# Designing a minibinder for a Vibrio type II restriction endonuclease

The target is a type II restriction endonuclease from Vibrio.

Target sequence: MQDLTFLTEIPSEEQKAFDRYIQAARKEFILPPKDTVKRVLAEHSDLMEALKDEKDVSGVVRTLREEAFRSFLEQEAKMNAFILKHISEKFTVPEEKFDYLFDIFQKSDEEIKEKLRSFFGDYAGQIYPYIYRLSLSNTQSRRSRAGKVFEGIIYGLYDVLDYPYESQATVGSKNFQTKKLGKIVDSLLPNLEAFEQRRDKVIIGTMKTTLRERWQEVIEEINRTGLPSIYLLTVDEDISSSKVEQMANHNVILVVYRDVKAQDTLVKKRNVVSFEDYFFDEIPQNLEYWAK

Starting binder sequence: SSSLEEIVSKVIDKMRELVHEVKEEGITSKDEIRKLFKKALKEIYEILKKEYDKLIENGGDSADLDAFDLLFLIFQSLLFSLFR

Predicted structure:
Amino acid sequence: MQDLTFLTEIPSEEQKAFDRYIQAARKEFILPPKDTVKRVLAEHSDLMEALKDEKDVSGVVRTLREEAFRSFLEQEAKMNAFILKHISEKFTVPEEKFDYLFDIFQKSDEEIKEKLRSFFGDYAGQIYPYIYRLSLSNTQSRRSRAGKVFEGIIYGLYDVLDYPYESQATVGSKNFQTKKLGKIVDSLLPNLEAFEQRRDKVIIGTMKTTLRERWQEVIEEINRTGLPSIYLLTVDEDISSSKVEQMANHNVILVVYRDVKAQDTLVKKRNVVSFEDYFFDEIPQNLEYWAK
Amino acid sequence: SSSLEEIVSKVIDKMRELVHEVKEEGITSKDEIRKLFKKALKEIYEILKKEYDKLIENGGDSADLDAFDLLFLIFQSLLFSLFR
């Protein structure tokens, strides 16, 4: 109410139609997070060497996060241009409007500034309700994308390393719910069948880009479901020893960047592992059990 | 000053250059003035696009990106209207 009531309102049905138009354009121009990650991997040929030969998982994750988000923003920019061309067809500036500028070149600098301000202001006022809807959509999309990209990176690394896994994205959330995994579990290694046989021999994973207060949800879900343990993968770099100790009491194992694990407060915590330890020690040891 | 204030200053400077060129060269044709104005707007768009790309590349502050986003989207829409 307060922020835009002075501008020309658009009818409710037109606003709804424009919001649908934005969502349709978003589906056309914005690749799913995992496809964006796959494209970045294909374009950065040395990331495979860093992963497999140097075992620099933390460096690879950081690079993929940066490049996948940049690629998403480039796709968003193309989507914006597409939508803005549509807006410009509705709110054309007649060529005759330039004629009033002809008169201003014979006037004082202050008069020129006022006429230019009026010219741009009139156009901005007409399109602002539409630009506001697009800007809101972009802000919301950017906020949610980081988490989906991180998840896509982890699954992309499982694929590149030929690690078997199942996730809510690959088998659907209902399959996880019917097996009493709860809604916070993102993935299992190697699969649901293994979980049914020996739930203590399966890597149960959840992913959060930042911990803040959301890590307590993981503890609550473990207590409710009775899961034996969970791996909490995060790119958070500000993790207190107190949080880690509370997580240890509830069988939560943190997976973090190598340099975060190396911090004095975390280096000796037995329930904190690096991405390198997770991908090249924890997973292989678990998969050897299933391979017999 | 903020990156947004620098961008606005560059835009204003480009418009002042247009006015100066028209006055100094004694240009009186409406068609020539329209061409110069459209050229200036295109140059301003390239300035804005370069700064937008830098904000995206550098992971700019969310507040700065949101504020610039509105300015850039409005101006980009204006250019599409003028060059259709």

Nothing here comes from a binding experiment; every structure and outcome is a prediction.

1. Changing binder leucine 73 to tyrosine and serine 81 to lysine is predicted to weaken binding greatly, so the starting design remains the parent sequence. Leu73 had nestled among target Asn80, Leu84, Ile131 and Leu134, while Ser81 hydrogen-bonded to the target backbone at Phe91 and Val93. The larger side chains may crowd these sites on the binder's third helix, but the mutant cannot be placed reliably, and neither change can be blamed alone.

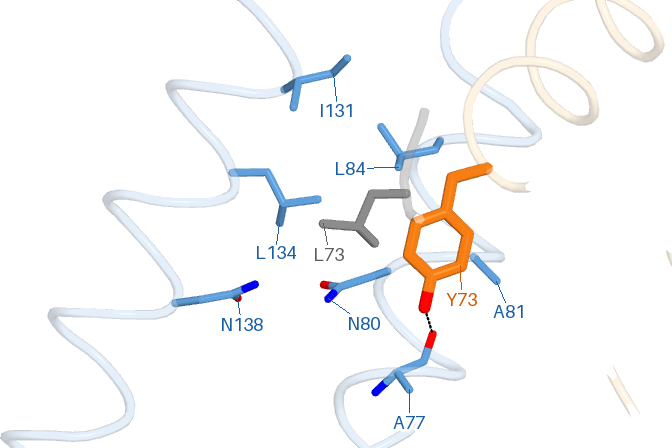
Leucine 73 to tyrosine near target Asn80, Leu84, Ile131 and Leu134, with the old side chain gray, the new one orange and target residues blue. In every panel, a dashed line is a polar contact in that particular model; a bond that most other predictions lack is treated as absent in the text.

2. Serine 29 to leucine, leucine 70 to tyrosine and leucine 78 to valine together score far below the parent sequence and are dropped. Binder Ser29 only grazed target Phe102, Leu70 rested on target Ser135, and Leu78 lay against target Phe120 and Tyr123. A shorter valine might fit those rings poorly, though without a dependable model of the complex this is conjecture.

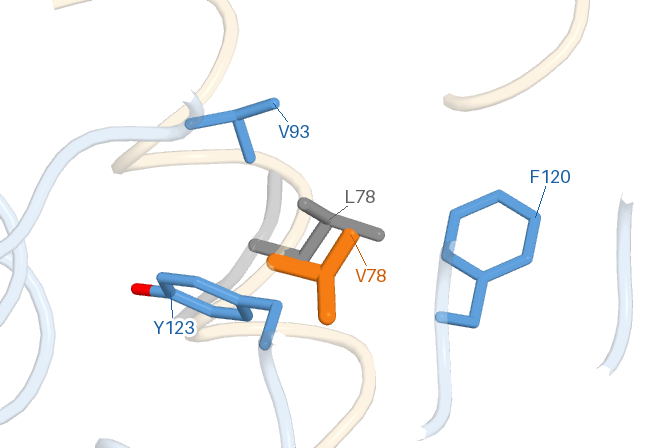
Leucine 78 to valine, with target Val93, Phe120 and Tyr123.

3. Phenylalanine 37 to glutamine with lysine 38 to proline is strongly disfavored by the calculation and discarded. In the binder's second helix, Phe37 had touched target Phe98, Leu101 and Phe119, and Lys38 formed a salt bridge with target Glu95. No trustworthy pose emerges. A polar amide on a greasy patch and a proline inside a helix are both plausible causes.

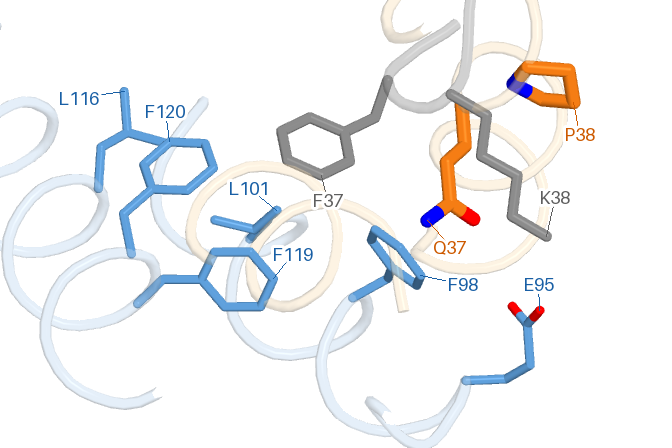
Phenylalanine 37 to glutamine and lysine 38 to proline, overlaid on the earlier pose beside target Glu95, Phe98 and Leu101.

4. Isoleucine 12 to aspartate plus leucine 70 to glutamine is predicted to strengthen binding, and this mutant becomes the parent sequence. Binder Ile12 had no lasting partner, whereas Asp12 forms a salt bridge with target Arg117. Gln70 keeps the contact with target Ser135, reaches Ile131 and hydrogen-bonds to Tyr128. Both new side chains find polar partners, so either could account for the gain.

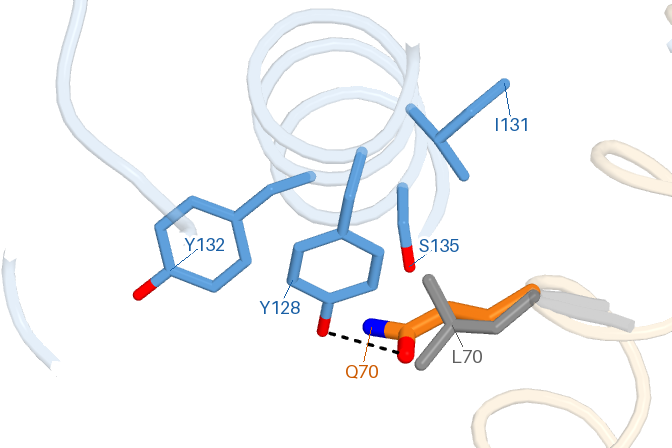
Leucine 70 to glutamine, with target Tyr128, Ile131 and Ser135.

5. A mutant with valine 19 to isoleucine, serine 77 to alanine and serine 81 to lysine scores below the parent sequence and is set aside. Binder Ile19 keeps target Ile112 but loses Phe105. Ala77 trades hydrogen bonds to target Tyr123 for contact with Leu84, and Lys81 gives up serine's bonds to the target backbone. Any of these losses could contribute.

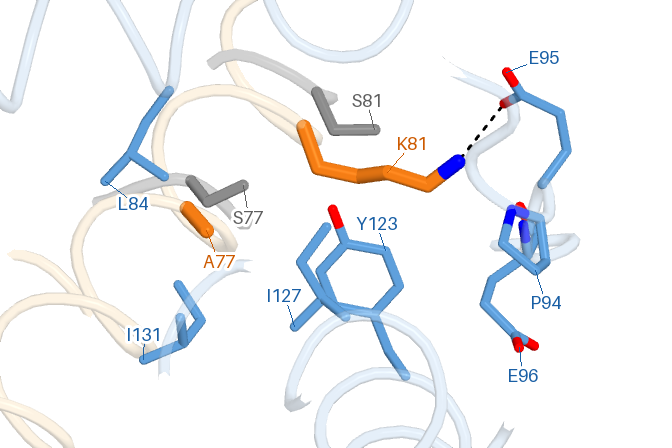
Serine 81 to lysine and serine 77 to alanine, with target Leu84, Glu95 and Tyr123.

6. On its own, leucine 65 to valine is predicted to boost binding, and it is carried forward. Binder Leu65 had leaned on target Arg142, while Val65 makes no persistent contact, so its own contacts do not explain the gain. Binder Leu71 and Ile74 now reach target Phe120 as binder Leu41 lets go of it, which may mean the third helix settles differently.

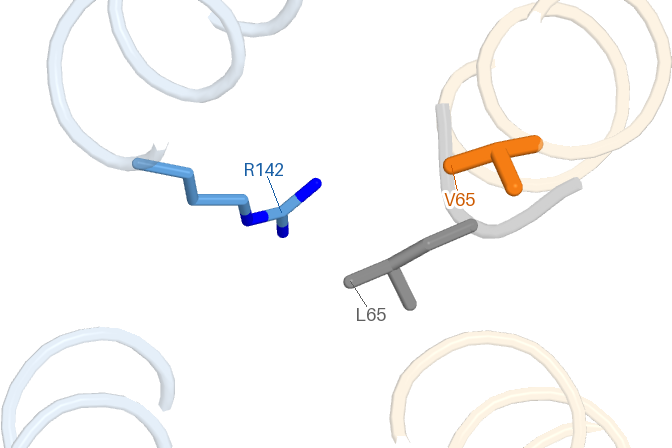
Leucine 65 to valine, with target Arg142.

7. Isoleucine 33 to phenylalanine, phenylalanine 37 to leucine and isoleucine 56 to leucine are jointly favored by the calculation and enter the parent sequence. Binder Phe33 adds target Leu101 to its contacts with Phe102 and Phe105, while the smaller Leu37 retains only target Phe98. Leu56 keeps target Leu73 and gains Arg142. An aromatic ring may cover the hydrophobic patch better from position 33 than from 37, although the changes are not separated.

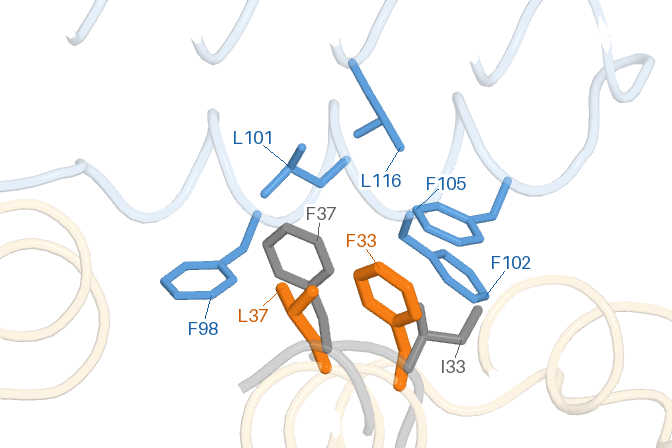
Isoleucine 33 to phenylalanine and phenylalanine 37 to leucine, with target Phe98, Leu101, Phe102 and Phe105.

8. Combining leucine 73 to tyrosine, glutamine 76 to glutamate and arginine 84 to valine is predicted to weaken binding, and the parent sequence stands. Binder Tyr73 gains a hydrogen bond to target Asn138, but Glu76 puts a charge against the target's nonpolar Leu84, and Val84 loses arginine's contact with target Glu89. The new bond apparently cannot offset the costs, which may include tyrosine's bulk.

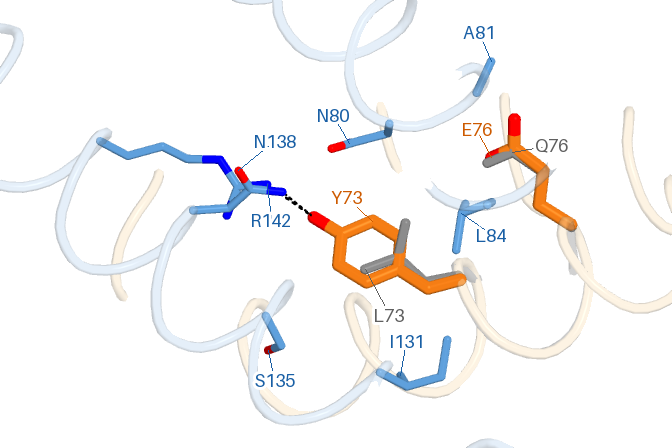
Leucine 73 to tyrosine and glutamine 76 to glutamate, with target Asn80, Leu84, Ile131 and Asn138.

9. Valine 19 to isoleucine with serine 81 to tyrosine scores about level with the parent sequence and is not adopted. Binder Ile19 touches target Phe105 and Ile112, as valine did. Tyr81 spreads across target Phe91, Val93, Lys97 and Tyr123, replacing serine's hydrogen bonds with a bond to Lys97. Meanwhile binder Leu82 loses target Val93, so gains and losses may cancel.

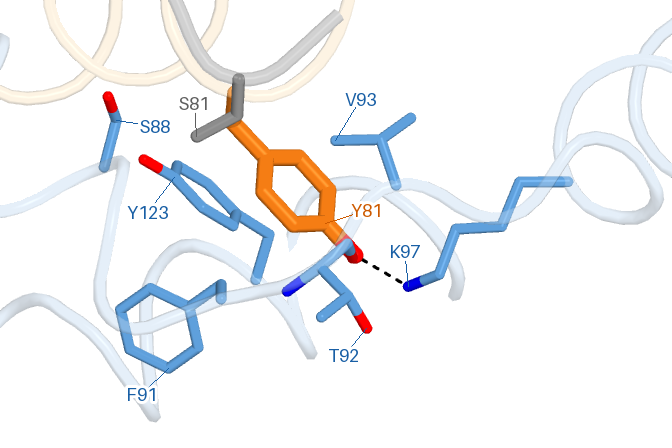
Serine 81 to tyrosine, with target Phe91, Val93, Lys97 and Tyr123.

10. Phenylalanine 33 to leucine and serine 77 to alanine are disfavored as a pair, and neither is kept. Binder Leu33 still meets target Phe102 and Phe105 but no longer reaches Leu101. Ala77 retains only the backbone hydrogen bond to target Tyr123. Thinner coverage of the hydrophobic patch is a reasonable explanation, though this mutant alone cannot establish it.

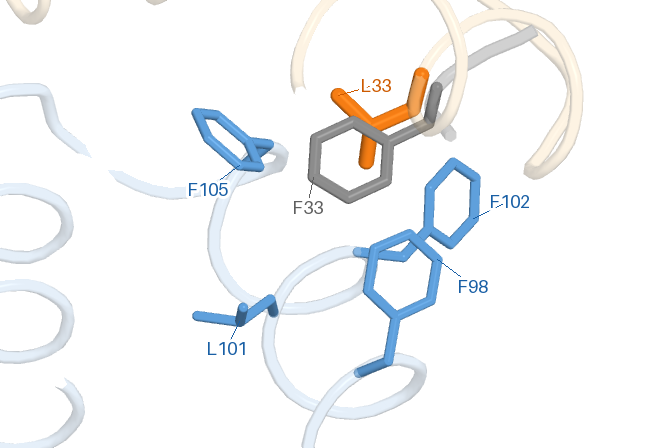
Phenylalanine 33 to leucine, with target Phe98, Leu101, Phe102 and Phe105.

11. Valine 22 to alanine, in the binder's first helix, is predicted to diminish binding, so valine stays. Ala22 still touches target Phe105, but binder Leu18 and Val19 lose that ring, and Lys23 loses its hydrogen bond to the target backbone at Lys107. Valine's extra bulk seems to help seat this whole stretch of helix.

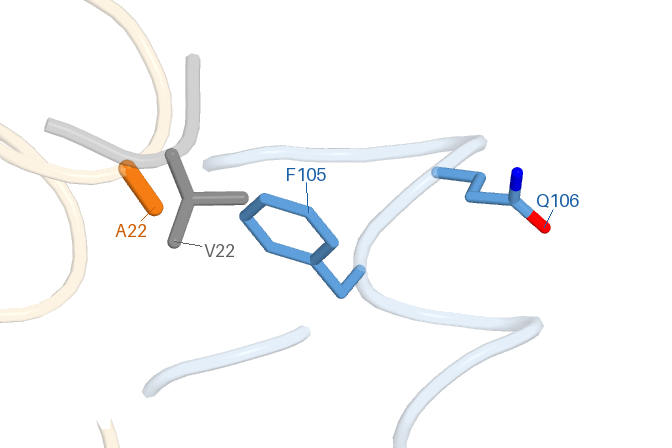
Valine 22 to alanine, with target Phe105 and Gln106.

12. Threonine 28 to asparagine, aspartate 53 to asparagine and serine 77 to alanine leave predicted binding about the same, and the parent sequence is retained. Binder position 28 only brushes target Phe102 in either form, and position 53 has no stable partner. Ala77 loses the hydroxyl's bond to target Tyr123 but preserves the packing and backbone bond, which may be enough.

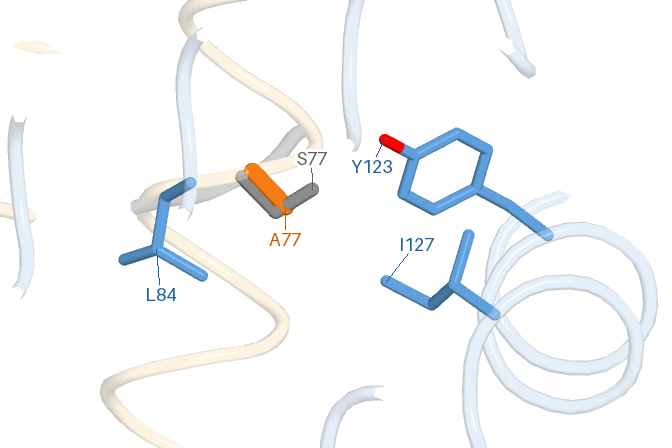
Serine 77 to alanine, with target Leu84, Tyr123 and Ile127.

13. With lysine 23 to arginine, tyrosine 52 to lysine and arginine 84 to glutamine, the mutant scores above the parent sequence and replaces it. Binder Gln84 hydrogen-bonds to target Ser88, Gln70 gains a bond to target Ser135, and Leu71 regains target Phe120. Yet Arg23 gives up lysine's backbone bond to target Lys107 and salt bridge with Asp109, and Lys52 loses tyrosine's bond to target Arg142. The contacts only partly explain the result.

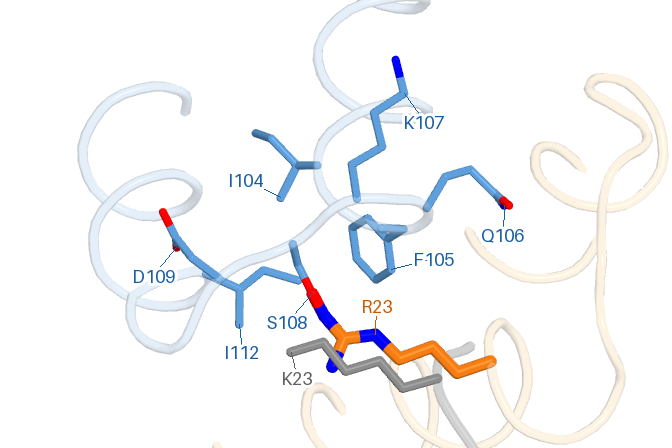
Lysine 23 to arginine, with target Phe105, Ser108, Asp109 and Ile112.

14. Threonine 28 to asparagine, alanine 40 to leucine and glutamate 57 to arginine are predicted to diminish binding sharply and are left behind. Binder Asn28 stays at the fringe, and Leu40 has no steady target partner. Arg57 removes glutamate's salt bridge with target Arg70, while binder Lys52 now sits near target Arg142. Excess positive charge facing these arginines is a likely problem, though Leu40 could also disturb the binder's own packing.

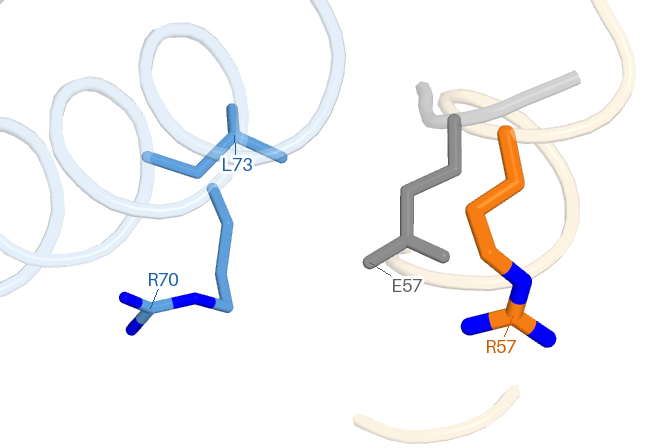
Glutamate 57 to arginine, with target Arg70 and Leu73.

15. Serine 77 to alanine alone scores roughly even with the parent sequence, which keeps its serine. The side-chain hydrogen bond to target Tyr123 disappears, while the backbone bond and packing remain. The hydroxyl therefore looks dispensable, suggesting that the accompanying changes caused the setbacks in mutants 5 and 10, although those had different parent sequences.

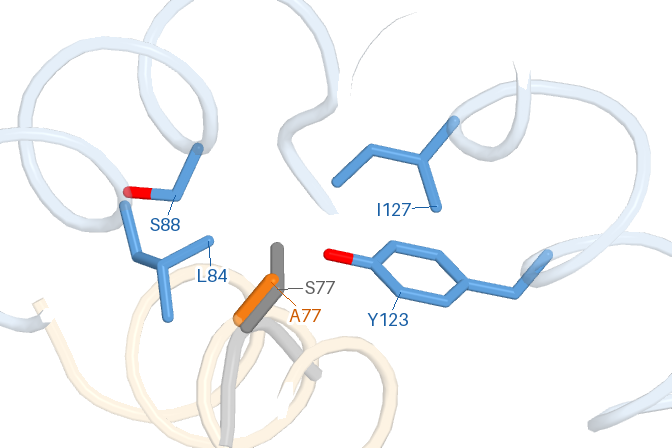
Serine 77 to alanine, with target Leu84, Ser88, Tyr123 and Ile127.

16. Changing leucine 37 to isoleucine, glutamate 57 to phenylalanine and leucine 78 to lysine is heavily disfavored by the calculation, and the mutant is dropped. Binder Ile37 touches target Phe105, where leucine skimmed Phe98 and Leu101. Phe57 meets target Glu66 and Phe69 but forfeits the Arg70 salt bridge. Lys78 puts a charge among target Phe119, Phe120 and Tyr123, where shedding water is probably costly. Both the lost bridge and this charge are suspects.

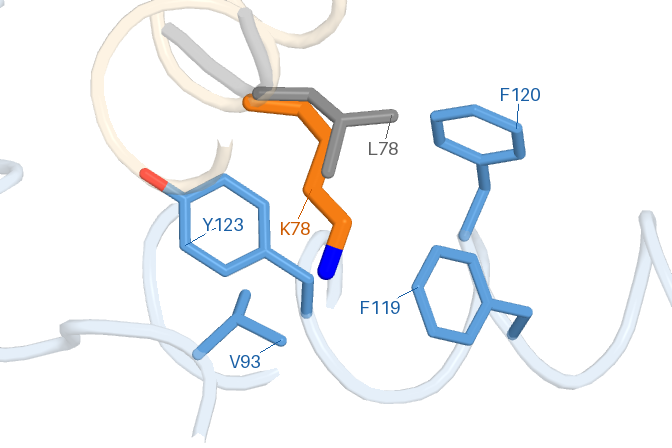
Leucine 78 to lysine, with target Phe119, Phe120 and Tyr123.

17. Phenylalanine 33 to tryptophan, aspartate 69 to glutamine and phenylalanine 80 to methionine make little difference to predicted binding and are not carried forward. Binder Trp33 covers the same patch as phenylalanine and adds a hydrogen bond to the backbone of target Phe98. Gln69 exchanges a salt bridge with target Arg142 for hydrogen bonds to it and Ser135, while Met80 loses target Lys85. These may be minor effects or offsetting ones.

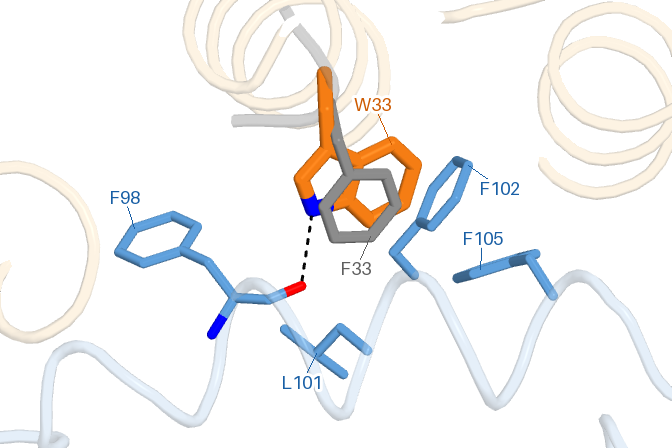
Phenylalanine 33 to tryptophan, with target Phe98, Leu101, Phe102 and Phe105.

The best design is mutant 13, which also carries the changes from mutants 4, 6 and 7. It scores far above the starting design, and its interface is predicted with confidence.

Final binder sequence: SSSLEEIVSKVDDKMRELVHEVREEGITSKDEFRKLLKKALKEIYEILKKEKDKLLENGGDSADVDAFDQLFLIFQSLLFSLFQ

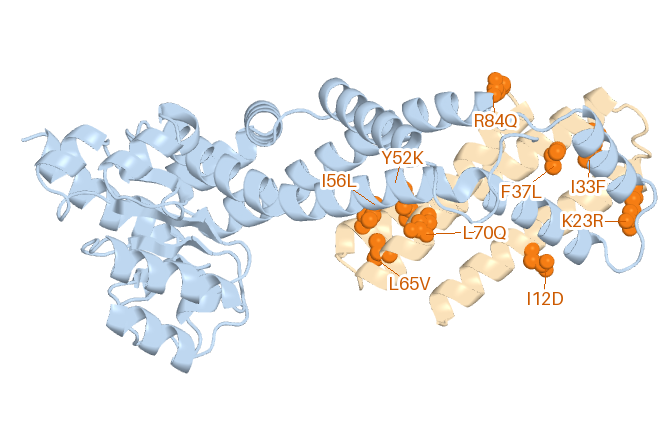
The final complex, with the target pale blue, the binder pale orange and side chains that differ from the start as orange spheres.

The predictions favor a binder that covers two hydrophobic areas. At target Phe98, Leu101, Phe102 and Phe105, they favor an aromatic ring at binder position 33, supported by Met15, Leu18, Val19 and Val22. Along the third helix, nonpolar binder residues 71, 73, 74, 78 and 80 cover a surface that includes target Leu84, Phe120, Tyr123 and Ile131. At binder position 65, valine is preferred to leucine despite making no steady contact.

Around these areas, the favored design matches polar partners: binder Asp12 with target Lys113 or Arg117, Glu57 with target Arg70, Asp69 with target Arg142, Gln70 with target Tyr128 and Ser135, and Gln84 with target Ser88. Binder position 77 accepts serine or alanine, and position 81 appears to accept serine or tyrosine.

The predictions argue against shrinking binder Val22 to alanine. Less certainly, because these changes came in groups, they also disfavor replacing Glu57 or Leu78, tyrosine at 73, lysine at 81, a polar residue at 37 and proline within the second helix.